# Design review: a nanobody against a Vigna phytocyanin domain

The starting design is a nanobody (VHH) that lays its CDR3 loop along a strand of the target, a phytocyanin domain-containing protein from Vigna, with its framework supporting the contact. All structures and outcomes here are computed predictions, not laboratory measurements.

Target sequence: MLVLCSDMAHATNYVVGGRDGWSTNASSWSGKVFKTGDKLLFVYDATKHNVVVVDQGGYNSCSAPAGSKTYQTGHDYIQLLKGLSYFISSFPGDCQAGTKFSCTAL

Starting nanobody: QVQLVESGGGLVQAGGSLRLSCAASGFTISTNKVHWYRQAPGKEREWVAAISPDGGSTHYADSVKGRFTISRDNAKNTVYLQMNSLKPEDTAVYYCNVLVLTSPFYGIDYWGQGTQVTVSS

Backbone model:
Amino acid sequence: MLVLCSDMAHATNYVVGGRDGWSTNASSWSGKVFKTGDKLLFVYDATKHNVVVVDQGGYNSCSAPAGSKTYQTGHDYIQLLKGLSYFISSFPGDCQAGTKFSCTAL
Amino acid sequence: QVQLVESGGGLVQAGGSLRLSCAASGFTISTNKVHWYRQAPGKEREWVAAISPDGGSTHYADSVKGRFTISRDNAKNTVYLQMNSLKPEDTAVYYCNVLVLTSPFYGIDYWGQGTQVTVSS
């Protein structure tokens, strides 16, 4: 397939949590500054985690209101909007154990 | 140039079996964790299975545990997904994926073109 030979997902992505991926170590990498439009990649076992976009209150309390934007594919690309962004896993106990990430895009 | 090519998909009746292959070229797959994902029409892509570089650790989504087996043959630079006891809900395009880290926090995400699996009732 000519279109597919070199094109699928060759962009460089910031892997949230690095080698460990989206896991209980993710919170230790919080606070990094990005540019607006940069993409985050969340890679994880979708039976153990999800990715929920929350505000600062939800981040601090590890709670996600009903209707929060939720990803659960195990391989989620999220493009950053200008300003502060907060992400948690809403699986029981997971955010509290460190599966959360915050950052700023300028 | 890194490339992943899936094969082995097709039409099969419920209860049947298929074996998918993911052949890598342009890099040695044995240094990488490999994932299988699937995407049914109108649904989000979902994770199916993963295998460690040496093959010693395997993981499965709950929906496929006990029915699917991921394996690898590093000499052939290939990963397999053996799918047994297939159900109509297994109908999807199946993709293999490798994330290659180029630094501690940045990586290049490689996907194959996918192979169609259709399970008729």

Numbering is sequential along each chain and follows no antibody scheme. In CDR3, F105 and G107 form backbone hydrogen bonds with target V15 and N13, respectively. F105 also rests against target Y14, G17, G18 and W29, while the binder's L99 and L101 both cover target V15. Further along the loop, D109 hydrogen-bonds to target H75 and Y77. The framework aromatics Y37, W47 and W111 together engage target D45, T73, G74, H75 and Y77.

Each variant is built on the best design so far, called the parent, and compared with it. All swaps are in the binder, and they come in pairs, so an outcome belongs to both.

## 1. L101I and G107D

Together, L101I and G107D are expected to reduce affinity. In the parent, L101 touches target V15 and R19, and G107 pairs with the backbone of target N13. The variant has no reliable modelled placement, so its contacts are unknown. Aspartate may put a charge too near the nonpolar target V15, and isoleucine's branching may fit differently. Neither swap is kept.

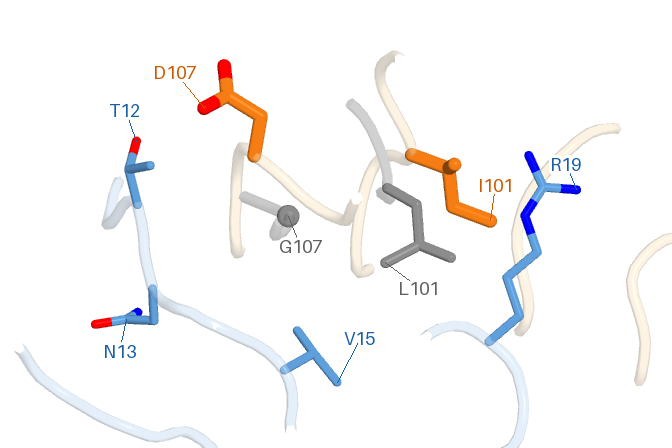
G107D and L101I near target T12, N13, V15 and R19, with old side chains gray, new ones orange and target residues blue. Here and below, any dashes link polar atoms that lie close in one sampled model; a bond that most other predictions lack is treated as absent in the text.

## 2. G107H and Y110Q

The variant with G107H and Y110Q is expected to be a weaker binder. Its position on the target is uncertain. Y110 has no persistent target contact in the parent, so suspicion falls on placing a polar ring beside the target strand at N13, although Y110 could help shape CDR3. The starting design remains the parent.

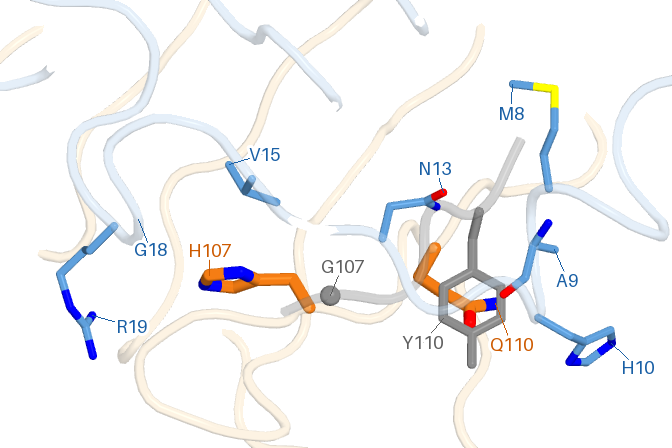
G107H and Y110Q with nearby target residues, including H10, N13 and V15.

## 3. H59D and Y106T

H59D and Y106T are expected to enhance affinity. In CDR3, Y106 lies against target N13 and Y14, while the smaller threonine meets target T12 and Y14. Threonine favors extended backbones, which may suit this stretch. In CDR2, H59 has no lasting contact, and its replacement sits near the like charge of target D45, normally a drawback. The contacts do not readily explain the gain. Both swaps carry forward.

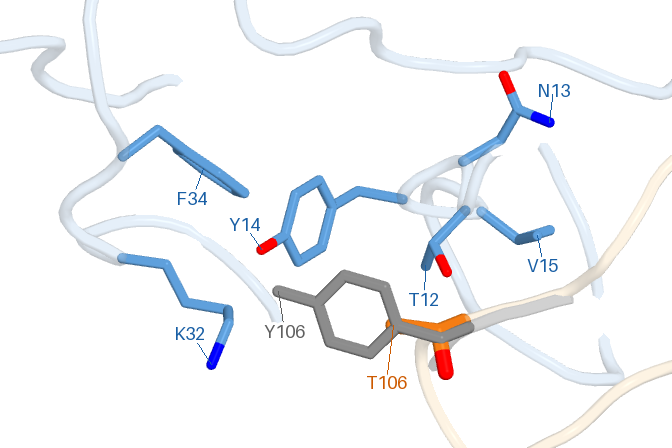
Y106T beside target T12, N13, Y14 and V15.

## 4. N97L and I108L

Making the CDR3 swaps N97L and I108L is expected to hurt. The parent's N97 only grazes target H75, and I108 leans on target H10. The variant cannot be placed with confidence, and these few contacts leave the loss unexplained. The parent stays.

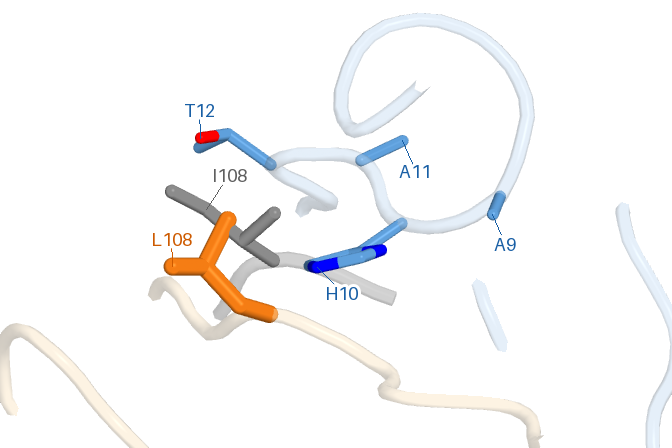
I108L next to target A9, H10, A11 and T12.

## 5. F105L and I108K

With F105L and I108K, affinity is expected to fall. In the parent, F105 sits against the rings of target Y14 and W29, and I108 touches target H10. No dependable arrangement emerges for the variant. Leucine may cover the aromatic patch less well, and lysine puts a charge where a nonpolar side chain makes contact. Both swaps are dropped.

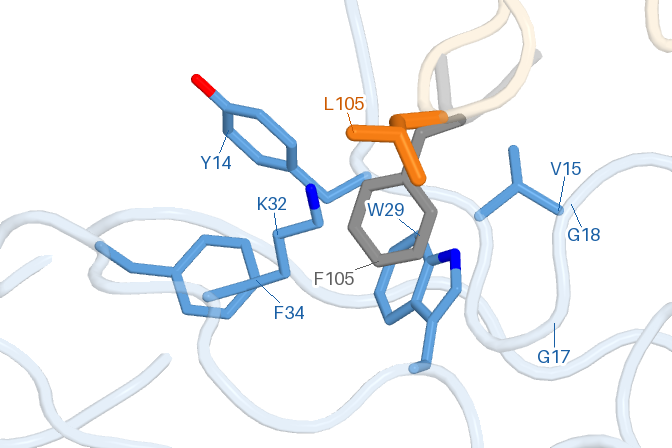
F105L among target Y14, V15, W29, K32 and F34.

## 6. N97Y and F105W

N97Y with F105W is expected to give a stronger binder. Y97 rests against target H75, which asparagine hardly reaches. W105 keeps the backbone bond to target V15 and the contact with target W29, and extends to target K32, F34 and F101. The larger rings plausibly bury more surface, though their shares cannot be separated.

The surroundings shift too. The binder's W47 regains its backbone bond to target T73 and touches target A46, while the binder's Y37 and R45 lose hydrogen bonds to target H75. This variant becomes the parent.

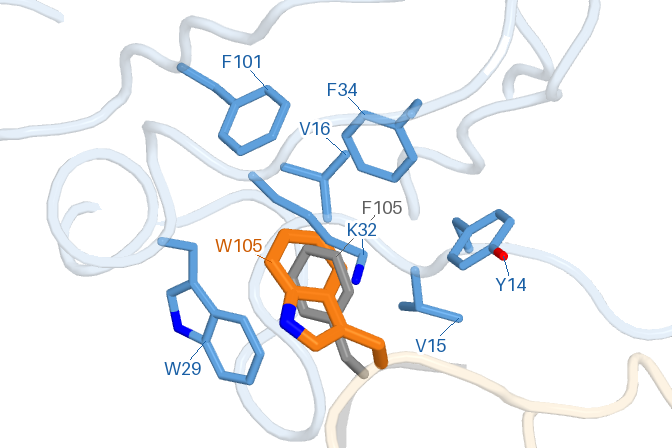
F105W with target V15, W29, K32, F34 and F101.

## 7. D59P and D109I

D59P and D109I are expected to reduce affinity sharply. In the current parent, D59 forms a salt bridge with target K48 while lying against target D45, and D109 hydrogen-bonds to target H75 and Y77. The variant's binding mode is unresolved, but neither new side chain can supply those polar bonds, and proline may also strain the backbone. The parent is unchanged.

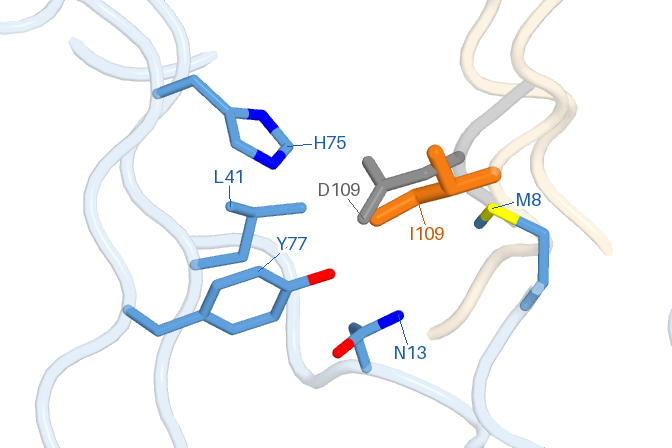
D109I near target N13, L41, H75 and Y77.

## 8. L101R and G107L

Combining L101R and G107L is expected to hurt badly. The parent's L101 lies on target V15, G18 and R19, so an arginine there could be repelled by the target's own. Leucine at 107 might disturb the backbone pairing with target N13 without fitting well enough to compensate. Both readings are inferences, since the modelled complex is unreliable. Neither swap survives.

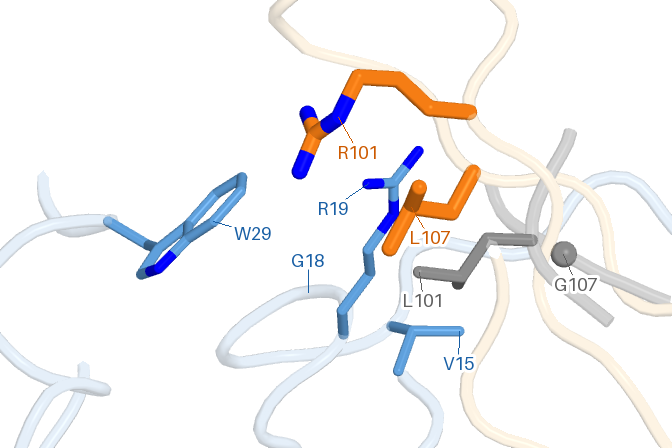
G107L and L101R with target V15, G18, R19 and W29.

## 9. D59N and W105S

A weaker binder is expected from D59N and W105S. N59 reaches target K48 with a hydrogen bond in place of the salt bridge. S105 retains the backbone bond to target V15 and still touches target W29, but gives up target K32, F34 and F101. The binder's P104 also leaves target W29. Backbone pairing thus tolerates a small residue, while the lost packing, the lost charge or both probably account for the decline. The parent stands.

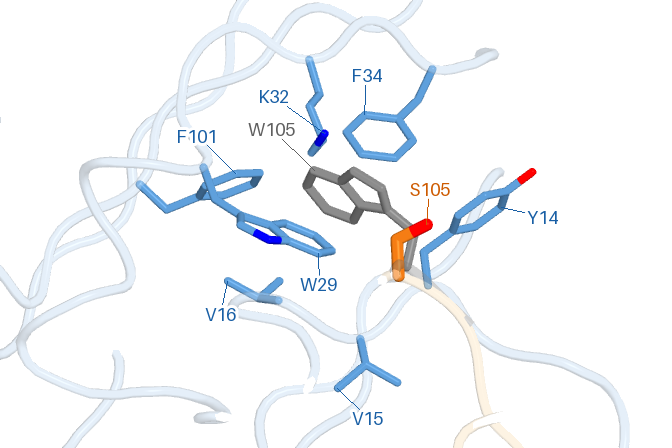
W105S beside target V15, W29, K32, F34 and F101.

## 10. D59R and W105T

D59R and W105T are expected to lower affinity greatly. No trustworthy placement is found. Arginine would bring a positive charge toward target K48, the salt-bridge partner of D59, and threonine is probably too small to span target W29, F34 and F101 as tryptophan does. The pair is discarded.

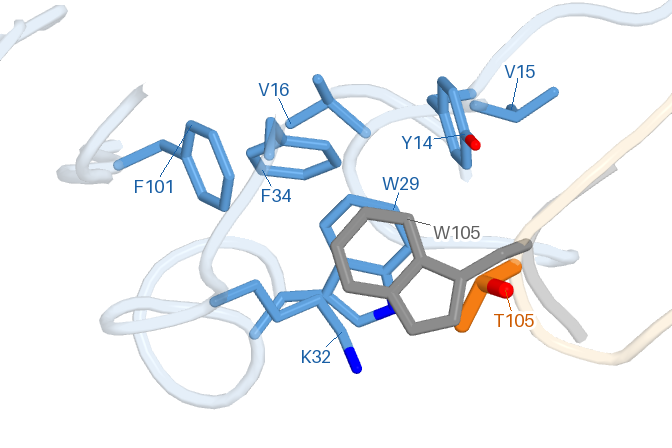
W105T among target Y14, W29, K32, F34 and F101.

## 11. D59Q and Y110S

The swaps D59Q and Y110S are expected to hurt. Q59 still touches target D45 but lacks the salt bridge to target K48. Position 110 has no steady contact before or after. Elsewhere, the binder's W47 and G107 lose their backbone bonds to target T73 and N13, although W105 picks up target Y14. Either swap may alter how the nanobody sits as a whole. The parent is retained.

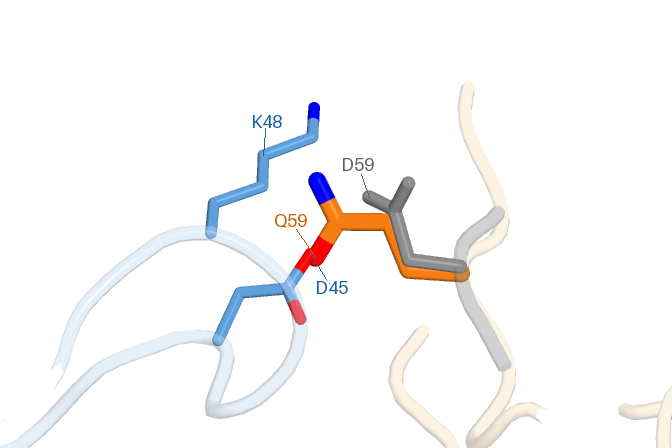
D59Q with target D45 and K48.

## 12. D59E and G107S

With D59E and G107S, the design is expected to be a much weaker binder. Its placement is too uncertain to show whether the parent's salt bridge to target K48 or backbone bond to target N13 persists. Glutamate keeps the charge but may hold it less favorably between target D45 and K48. Serine may constrain CDR3 while adding little nonpolar contact. Neither is carried forward.

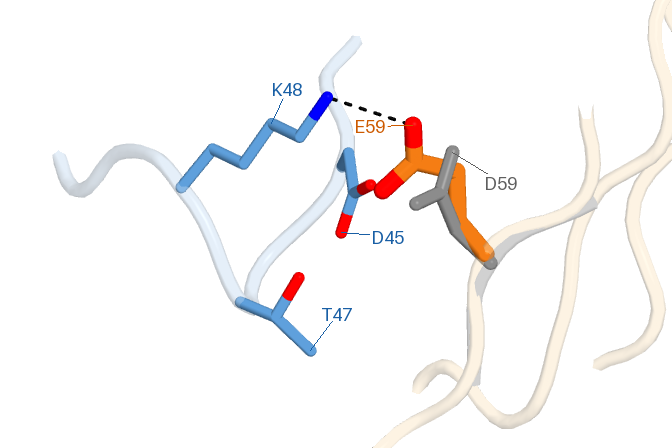
D59E near target D45, T47 and K48.

## 13. P104W and Y110Q

P104W plus Y110Q is expected to cut affinity steeply. In the parent, P104 nestles against target W29, while Y110 makes no regular target contact. The variant yields no clear complex. Replacing a compact, rigid proline with tryptophan could reshape the loop that presents W105, but Y110Q also appears in variant 2 and cannot be cleared. The parent stays.

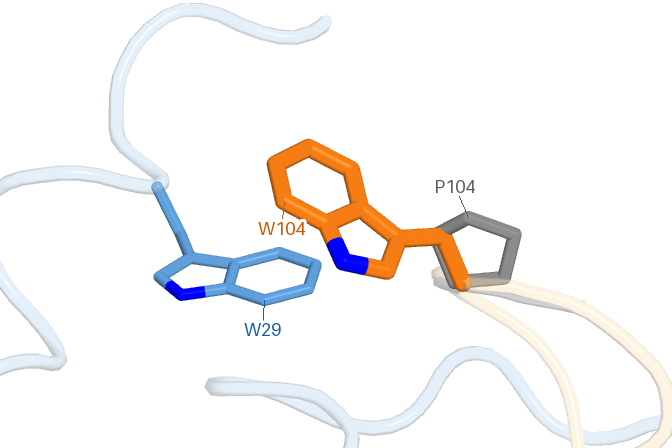
P104W beside target W29.

## 14. Y97R and L101H

Y97R and L101H are expected to hurt severely. They replace the ring lying on target H75 and the leucine covering target V15, G18 and R19. The new contacts cannot be read with confidence, but burying a charged arginine and a polar histidine at these packing sites is plausibly costly. Both swaps are set aside.

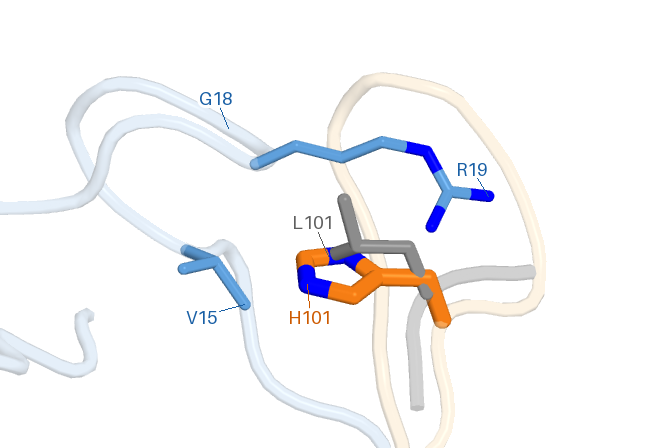
L101H with target V15, G18 and R19.

## 15. W105R and D109W

A far weaker binder is expected from W105R and D109W. Its geometry is uncertain. Arginine would bring a positive charge near target K32 and remove the ring that reaches target W29, F34 and F101. Tryptophan at 109 replaces the carboxylate bonded to target H75 and Y77. Either change could explain the loss, and neither is kept.

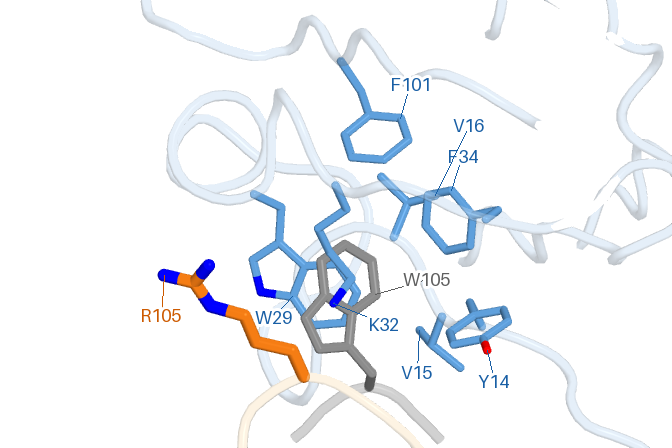
W105R near target W29, K32, F34 and F101.

## 16. L101A and Y110F

L101A with Y110F is expected to reduce affinity. Alanine loses leucine's contacts with target V15, G18 and R19, and F110, like the tyrosine, has no steady partner on the target. The backbone bond between the binder's W47 and target T73 also disappears. Shortening residue 101 is the likelier cause, though it is not tested alone. The parent holds.

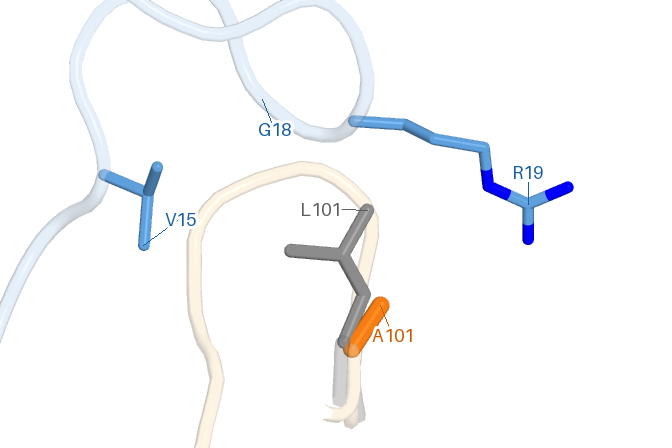
L101A beside target V15, G18 and R19.

## 17. Y97H and D109Y

Affinity is expected to drop greatly with Y97H and D109Y. Both parent residues address target H75, Y97 by packing and D109 by a hydrogen bond, with D109 also bonding to target Y77. The variant has no convincing placement. A smaller ring at 97 and a bulky, neutral one at 109 may undo this arrangement. The parent remains.

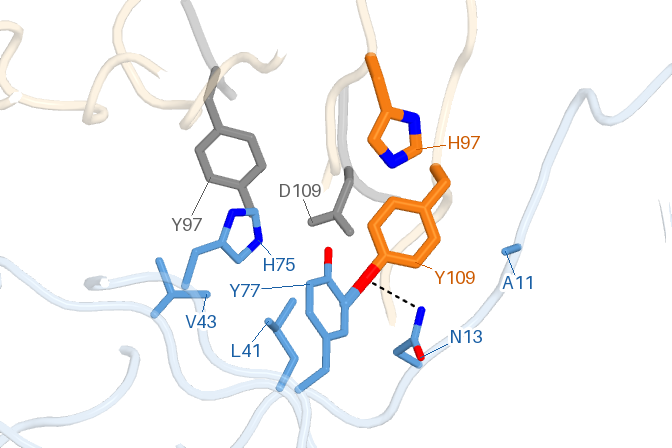
D109Y and Y97H with target L41, V43, H75 and Y77.

## 18. G107F and D109E

G107F and D109E are expected to enhance affinity greatly. Glycine's backbone bond to target N13 gives way to a phenyl ring that lies across target N13, Y14, V15, L41 and Y77. E109 preserves the hydrogen bonds to target H75 and Y77 and also leans on the latter. The binder's W105 gains target Y14, while L101 lets go of target V15.

Position 107 evidently has room for a large side chain. A flat, nonpolar ring may repay the lost bond in a way that aspartate, histidine, leucine and serine do not, although each comes with a different second swap, and glutamate's longer reach may contribute here. This variant becomes the parent.

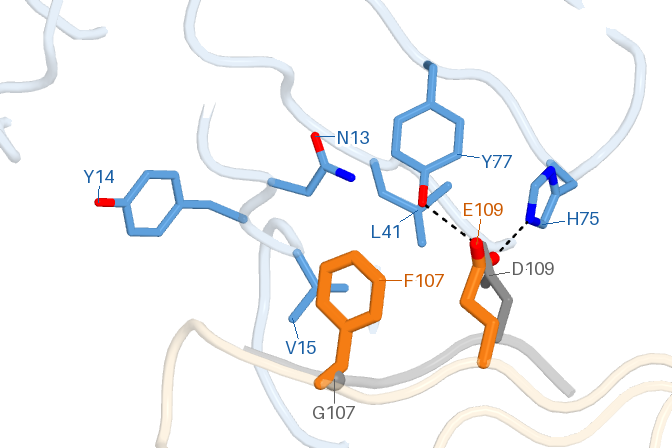
G107F and D109E with target N13, Y14, V15, L41, H75 and Y77.

## 19. W105F and E109T

W105F and E109T are expected to make a much weaker binder. The complex is no longer modelled reliably. Phenylalanine may not reach target K32, F34 and F101 as W105 does, and threonine is uncharged and probably too short to bond with both target H75 and Y77. Earlier parents accommodate F105, which points toward E109T without proving it. The parent is kept.

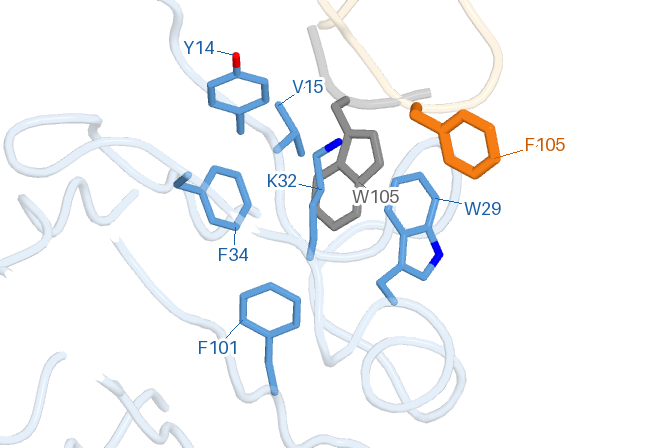
W105F among target Y14, W29, K32, F34 and F101.

## The final design

The best design is variant 18, which carries H59D, N97Y, F105W, Y106T, G107F and D109E. It is expected to be a far stronger binder than the start, and its interface is predicted with confidence.

Final nanobody: QVQLVESGGGLVQAGGSLRLSCAASGFTISTNKVHWYRQAPGKEREWVAAISPDGGSTDYADSVKGRFTISRDNAKNTVYLQMNSLKPEDTAVYYCYVLVLTSPWTFIEYWGQGTQVTVSS

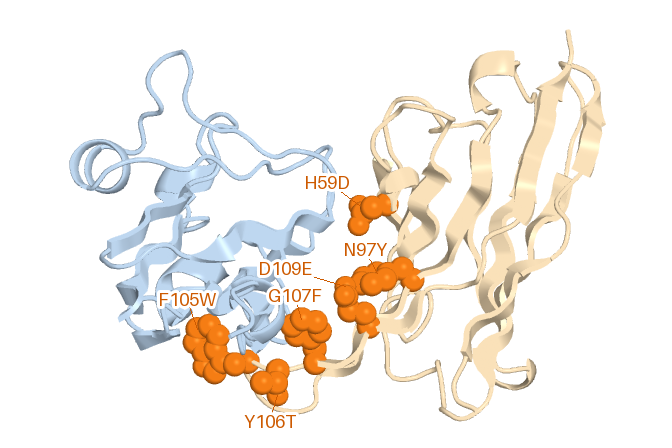
The whole final complex, with the target pale blue, the binder pale orange and side chains that differ from the start as orange spheres.

## What this target wants from a binder

The predictions favor a CDR3 that runs along target N13 to V15, keeps a backbone bond to target V15 and spreads aromatic rings over the neighboring surface. Tryptophan at binder position 105 reaches target W29, K32, F34 and F101, and phenylalanine at 107 covers target V15, L41 and Y77. The binder's L99, L101, P104 and T106 supply the surrounding packing.

At target H75 and Y77, the predictions favor an acidic side chain at binder position 109, glutamate in the best design, with the binder's Y37, Y97 and W111 gathered around the histidine. The binder's W47 holds the backbone of target T73, and aspartate at 59 pairs with target K48 despite the nearby target D45.

Designs fare worse with small, aliphatic or positive residues at binder position 105, polar ones or leucine at 107, or a non-acidic residue at 109. The same holds for every tested replacement of the binder's D59, Y97, L101, P104 and Y110, even though Y110 has no steady target contact. Because the swaps are all paired, these preferences are inferences about single positions, and the combination in the final design is the best-supported choice.